# A nanobody against a clostridial nucleotidyltransferase domain

## The starting design

The starting design is a nanobody set against a polymerase beta nucleotidyltransferase domain-containing protein from Clostridia. All structures and binding effects here come from computation, not measurement.

Target: MVDVAVRSQIEHIAREYAKLISKEMKVEGVYLFGSYVKGDYSEDSDIDIAVISDEFVGDIIEDTFKLMKLRRKVDNRIEPHPIKKNDLNEPFIKEILGKSLRID

Starting nanobody: QVQLQESGGGLVQAGDSLRLSCTTSGSTFGFHGMGWFRQAPGEEREFGASIRAGGRTKYADSVKGRFTISRDNAKNTVYLQMNSLKAEDTAVYYCAASRLSSNLPRGEYDYWGQGTQVTVSS

Structure prediction before any mutation:
């Protein structure tokens, strides 16, 4: 069960973050997933955001830290997940994104 | 197919330390989240620790200060350093990994290992 006010706040945070990313790279899509979408969040929950781009180099650590530099200007709870377009065919990624909210 | 294999379990005395390892097989570059869960006999599997690609870690209250999760992406390995072990830490420990991680204690983990037994005697 997700509080409408909480969902709206989290979506606003995610949209502001997506704007900052788009200034630095071409973004194919931005998705909110995890506890704030499922409704089982807590005070300690991160804001899980998937970012789709072909500009990622393919090293999960390097690509994640690239995105992490931008979250300081928005909300430190943001946990970005870089995804290359070619990875969208993986079954688990399809499943999770099918349960996600597109925010861009 | 991705497989996770835990190792490093065994029988130890209370107060001892033990380091668990979890390695992946197959093409596993790019797991965003990795974690450790445990299950004592007759109990439900419970969250122990997790680590995300950005370095953020999370621990169950029962292990905070005693357990440390870390990852070595070059070796496709996640570790659980367990210090000051207690009898109640006796359990089968499971490694978990996901291409996309979530913030929940259980998380949304795609891949699970077979488990490794840790037994702590008094």
């Amino acid at each position: 069960m997700v509080d409408v006010a909480v969902r709206s706040q989290i979506e606003h945070i995610a949209r502001e973050y997506a704007k900052l990313i788009s200034k630095e790279m071409k973004v194919e899509g931005v998705y909110l997933f995890g506890s704030y979408v499922k409704g089982d969040y807590s005070e300690d929950s991160d804001i899980d955001i998937a970012v789709i781009s072909d500009e990622f180099v393919g090293d999960i650590i390097e690509d994640t830290f690239k995105l992490m530099k931008l979250r300081r200007k928005v909300d430190n709870r943001i946990e970005p997940h870089p995804i290359k377009k070619n990875d969208l065919n993986e079954p688990f990624i399809k499943e999770i994104l099918g349960k996600s909210l597109r925010i861009d | 197919q991705v497989q996770l294999q835990e190792s490093g379990g065994g029988l130890v005395q209370a107060g001892d330390s033990l380091r668990l390892s979890c390695t992946t097989s197959g093409s596993t570059f790019g797991f965003h989240g990795m974690g450790w869960f445990r299950q004592a006999p007759g109990e439900e599997r419970e969250f122990g620790a997790s680590i995300r690609a950005g370095g953020r870690t999370k621990y169950a209250d029962s292990v905070k200060g005693r357990f440390t999760i870390s990852r070595d992406n070059a070796k496709n390995t996640v570790y659980l350093q367990m210090n000051s072990l207690k009898a109640e830490d006796t359990a089968v420990y499971y490694c978990a990994a996901s291409r996309l991680s979530s913030n929940l204690p259980r998380g949304e983990y795609d891949y699970w290992g077979q488990g490794t037994q840790v037994t702590v005697s008094s």

Numbering runs sequentially along each chain, without an antibody scheme, and every mutation is in the binder.

The binder's CDR2 faces an acidic patch, where R52 forms salt bridges with target D46 and D48, and R56 with target D46. From CDR1, H32 hydrogen-bonds to target E79 and the backbone of P80. In CDR3, R99 pairs with target D87 and E90, L100 nestles among target F33, H81, I83 and I96, S101 hydrogen-bonds to target H81, and N103 reaches target S45, D46 and D48.

## CDR3 and the strand around target H81

S101->D, compared with the starting design, produces much looser predicted binding. Serine bonds to target H81 through both backbone and side chain, whereas the mutant cannot be placed reliably. A negative charge near target D48 is a plausible cause.

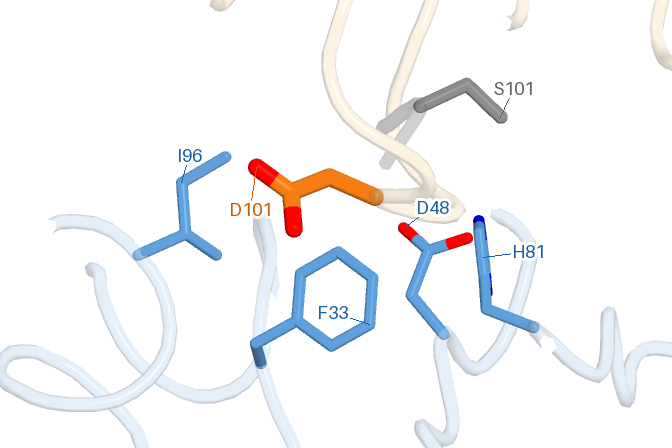
S101->D, laid onto the earlier pose near target D48 and H81, with the old side chain gray, the new one orange and target residues blue, as in all close-ups. Dashes in these pictures mark polar contacts in a single prediction; only those that persist from model to model count as bonds in the text.

Should F31->M, H32->S and S101->H be adopted, the target is expected to be held more weakly. Position 31 grazes target I60 either way. S32 loses the histidine's bonds to target E79 and P80, and both it and H101 only brush target H81. Binder R99 also loses its bridge to target D87. The missing polar bonds probably matter, though no single mutation can be blamed.

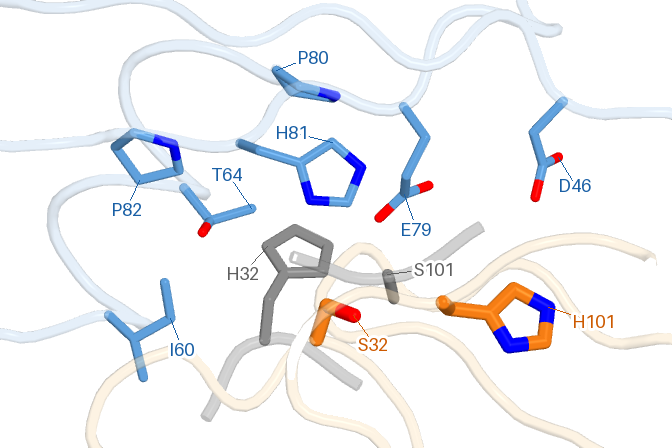
H32->S and S101->H near target E79, P80 and H81.

The mutant with K58->N, S101->R and Y111->R shows a large loss in computed affinity. No dependable pose emerges. Previously, K58 lay at the fringe near target D44, S101 bonded to target H81, and Y111 rested against target F92. A long, charged arginine may suit neither of the latter two sites.

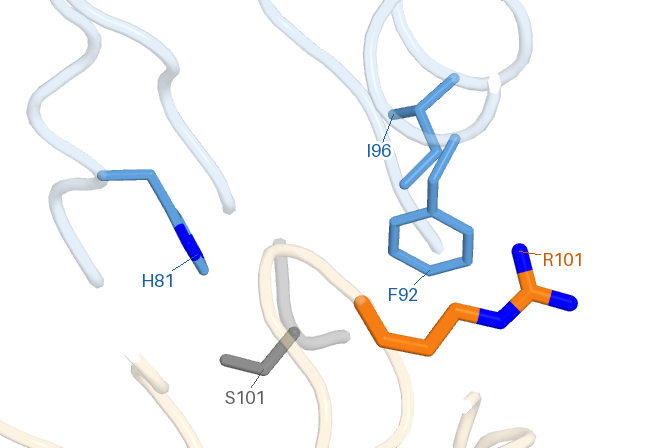
S101->R beside target H81, F92 and I96.

Under R99->S, interaction with the target is predicted to be strongly disfavoured. Arginine spans to target D87 and E90 while lying against I93, and without it the binding mode becomes uncertain. Serine is presumably too short to reach this surface.

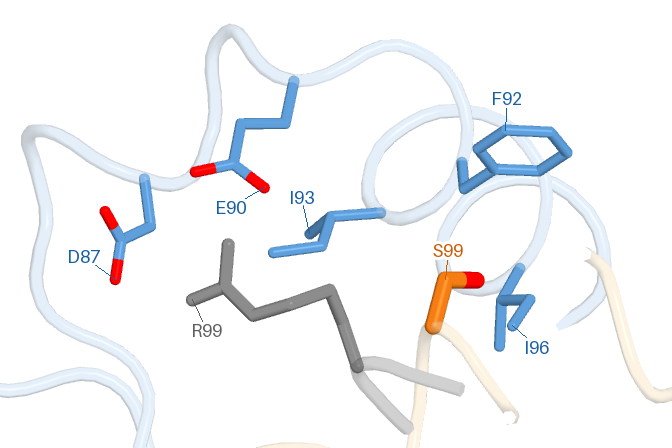
R99->S, laid onto the earlier pose near target D87, E90 and I93.

## CDR2, CDR3 and the acidic patch

R52->A produces far looser modelled binding than the starting design, still the best design so far. Alanine cannot replace the salt bridges to target D46 and D48 or the contact with E79, and no credible complex forms. This lone change suggests that the arginine is an anchor among the carboxylates.

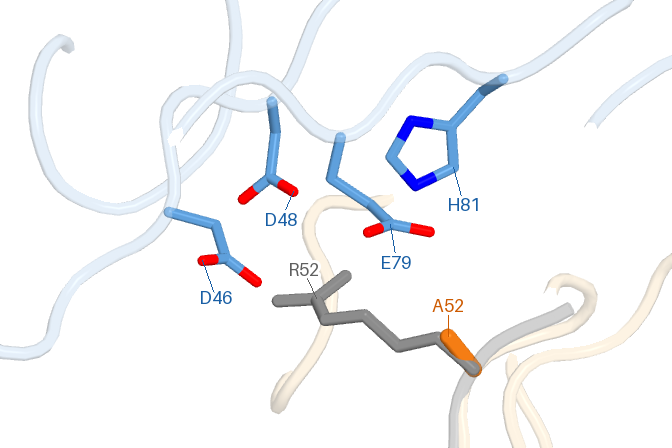
R52->A, laid onto the earlier pose near target D46, D48 and E79.

With F31->M, N103->D and Y111->L adopted, the predicted hold on the target weakens. M31 and L111 make no lasting contact, so the ring contact with target F92 disappears. Where asparagine bonded to target S45, D46 and D48, D103 only skims S35, S45 and D48. Binder S101 also loses a bond to target H81. The loss cannot be divided among the mutations.

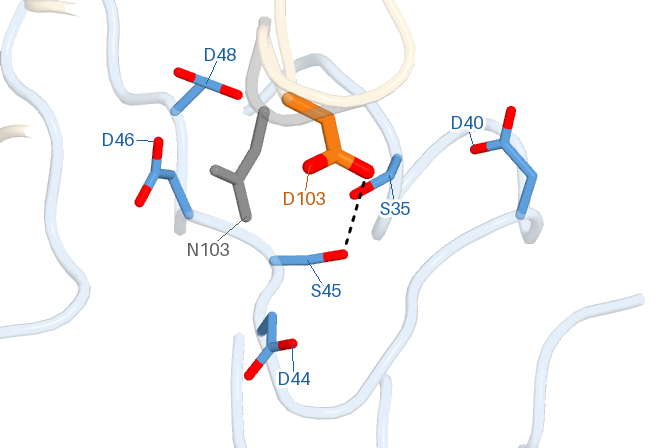
N103->D near target S35, S45, D46 and D48.

The mutant carrying R52->N, A53->V and G54->I gives a drop in computed affinity. N52 hydrogen-bonds to target E79 but gives up the salt bridges. V53 stays against target T64, and I54 leans on target F65 and M68, which glycine hardly reached. The pose shifts, with binder K58 picking up target D46 and H32 losing contacts with target E79, P80 and H81. The added hydrophobic contact apparently does not make up for these losses.

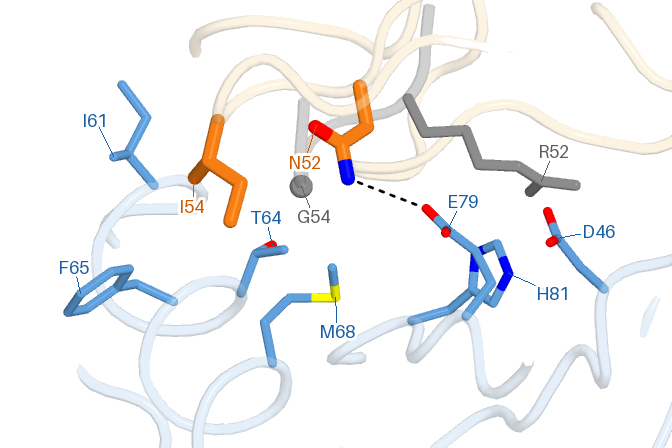
R52->N and G54->I near target D46, F65, M68 and E79.

Under G30->K, H32->R and G54->W, the modelled interaction is heavily disfavoured. The glycines had made only glancing contact, G30 with target I60 and G54 around target T64 and M68, while H32 was bonded to target E79 and P80. The mutant has no trustworthy pose, perhaps because the larger side chains crowd this face.

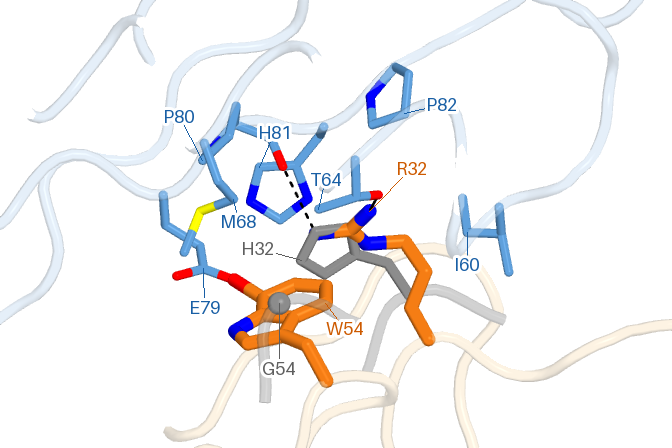
H32->R and G54->W near target T64, M68, E79 and P80.

## The helix at target F92 and the loop at S45

R99->Y, compared with the starting design, produces tighter predicted binding. Tyrosine keeps the contact with target I93 but gives up the salt bridges to D87 and E90, and binder S101 loses a bond to target H81. The contacts do not explain the gain, although the contrast with serine suggests that size matters more here than charge. This mutant becomes the best design so far.

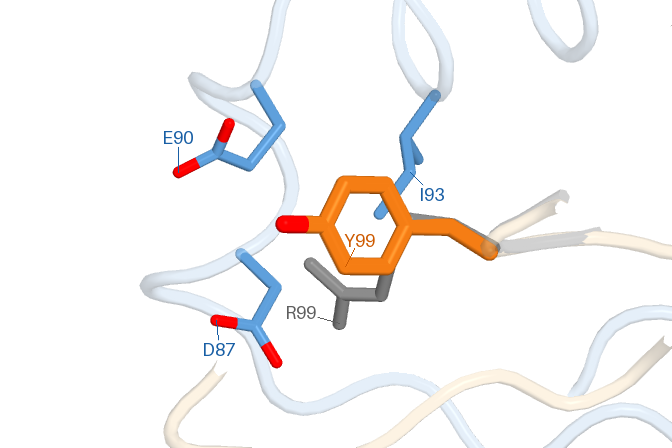
R99->Y beside target D87, E90 and I93.

Should G54->S, N103->D and D110->Q be added, the target is expected to be held more tightly. S54 makes backbone and side-chain hydrogen bonds to target E79, which glycine only approached, and meets target M68. D103 keeps the bonds that asparagine makes in this design to target S35 and the D46 backbone, and adds one to S45, despite the like charge of target D48 nearby. Q110 lies against target F92 as aspartate did, while binder Y111 loses that contact.

All three mutations are carried forward. N103->D has now appeared in both a loss and a gain, so its own contribution is unclear.

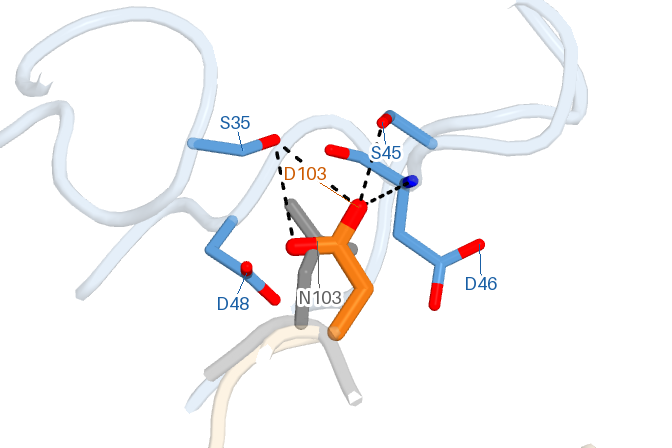
N103->D among target S35, S45, D46 and D48.

## CDR1 and the loops around it

The mutant with F31->Y, S102->T and D103->W suffers a steep fall in computed affinity against the best design so far. Its placement is unresolved. F31 had only light contact with target I60, and S102 with target G34 and D48. Tryptophan is the likeliest culprit, as it puts a bulky ring where D103 bonded to target S35, S45 and D46, but it is not tested alone.

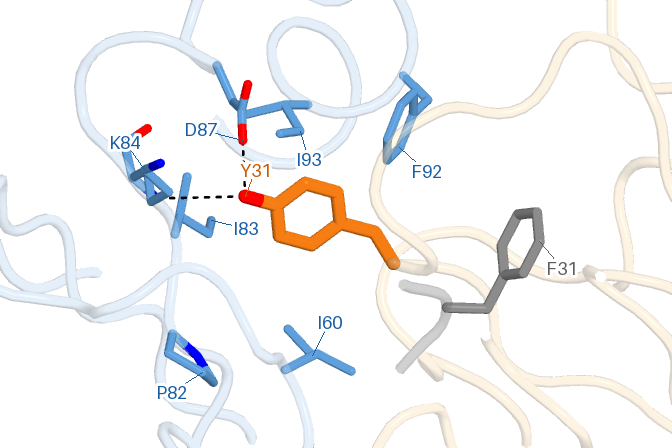
F31->Y near target I60, P82 and I83.

Under F29->H, G30->W and L104->Q, binding is predicted to be disfavoured. F29 had been lying against target D87, E90 and I93, whereas H29 makes a backbone-to-backbone bond with target I60. W30, like the glycine, makes only marginal contact. Q104 loosens the leucine's contact with target K38 and D40. Less buried surface may account for the result.

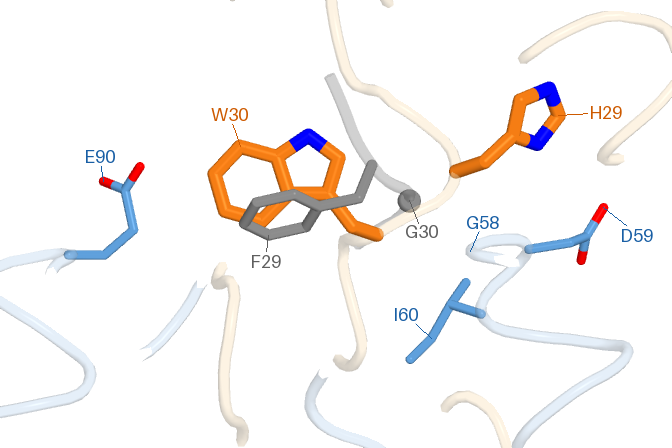
F29->H and G30->W near target D59, I60 and E90, with the old binder laid onto the new pose.

A53->S, R56->V and Y99->G together produce much looser predicted binding than the best design so far. No reliable pose remains. A53 had touched target T64, R56 had bridged target D46 and E79, and Y99 had covered target E90 and I93. Removing a charged arm and a large ring probably costs both sites, in keeping with the earlier result for serine at 99.

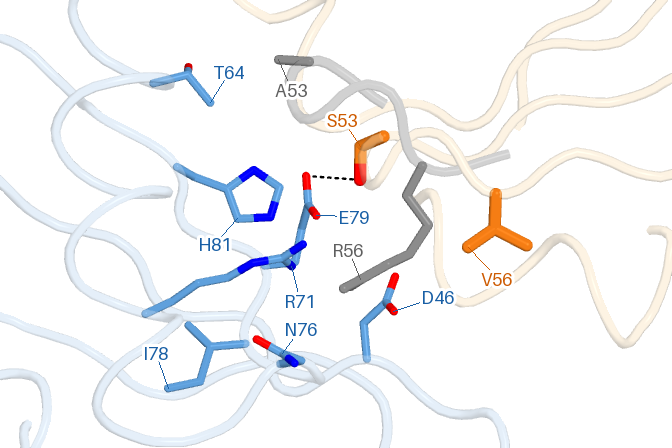
R56->V and A53->S near target D46, T64 and E79.

If F29->W, D103->V and Q110->Y are adopted, the target is expected to be held more weakly. W29 moves from the phenylalanine's site around target D87, E90 and I93 to a broad contact with I60, P82, I83, K84 and D87. However, V103 loses the bonds around target S35 and S45, Y110 leaves target F92, and binder R52 loses a bond to target H81. These losses seem to outweigh the tryptophan's new surface.

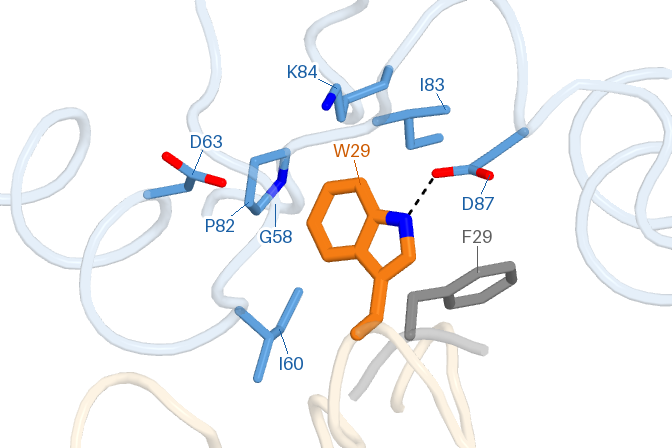
F29->W near target I60, P82, I83, K84 and D87.

## The helix at target T64 and F65

The mutant combining A53->V, Y99->R and S101->Q shows a gain in computed affinity. V53 extends the alanine's contact with target T64 to F65. Replacing the tyrosine that lay over target E90 and I93, R99 regains the bridges to D87 and E90 and also meets I60 and F92. Q101 gives up the backbone bond to target H81 and sits loosely, while binder S102 gains contact with target F33 and D103 adds bonds involving the backbone at target S35 and D48.

The mutant becomes the best design so far, with the credit shared. Since tyrosine earlier outperformed arginine, the preference at 99 may depend on its neighbours.

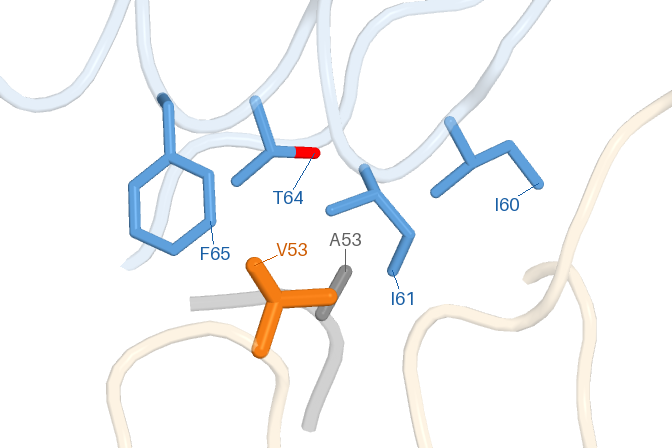
A53->V beside target T64 and F65.

Under S54->M, D103->G and L104->M, the modelled interaction is disfavoured. M54 spreads across target I61, T64, F65 and M68 but forfeits the serine's bonds to E79. G103 abandons the network around target S35, S45, D46 and D48, and M104 loses even the leucine's faint contact with target K38 and D40. Binder V53 also slips off target F65. Hydrophobic contact again seems a poor exchange for polar bonds, and these mutations are dropped.

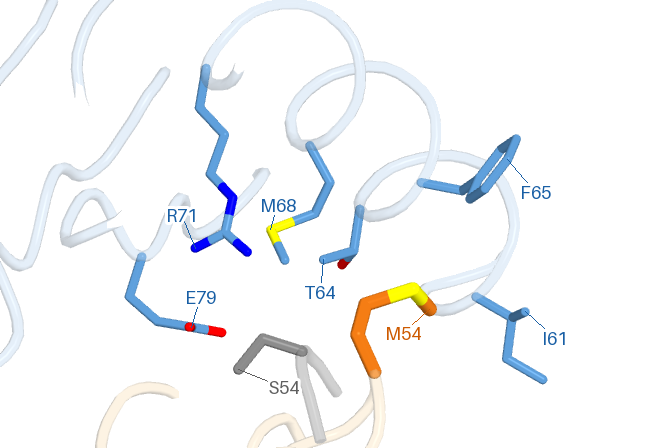
S54->M near target T64, F65, M68 and E79.

## What the target wants

The overall best design carries A53->V, G54->S, S101->Q, N103->D and D110->Q, with arginine back at 99. It is predicted to bind far better than the start, with a confidently modelled interface.

Final nanobody: QVQLQESGGGLVQAGDSLRLSCTTSGSTFGFHGMGWFRQAPGEEREFGASIRVSGRTKYADSVKGRFTISRDNAKNTVYLQMNSLKAEDTAVYYCAASRLQSDLPRGEYQYWGQGTQVTVSS

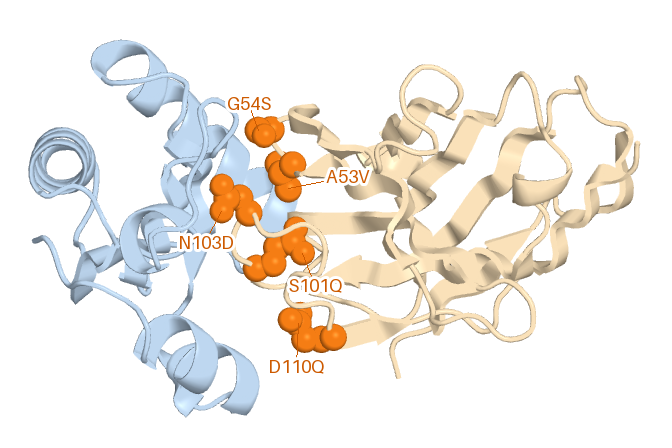
The whole final complex, with the target pale blue, the binder pale orange and side chains that differ from the start as orange spheres.

The predictions favour a polar core with hydrophobic support. Binder R52 and R56 supply positive charge to the patch around target D46 and D48, while H32 and a small hydroxyl at 54 bond to target E79. Position 103 suits a compact hydrogen-bonding side chain, aspartate or asparagine, at target S35 and S45.

Position 99 needs a large side chain, arginine or tyrosine, to reach the surface around target E90 and I93. L100, never mutated, fills the hydrophobic site at target F33, I83 and I96, and valine at 53 fits against target T64 and F65. Position 101 tolerates neutral serine or glutamine.

The clearest things to avoid are alanine at 52, serine at 99 and aspartate at 101, each very costly alone in the predictions. Combined mutants also argue, less directly, against replacing H32 or R56, placing bulky hydrophobic groups at 54, or removing the polar side chain at 103.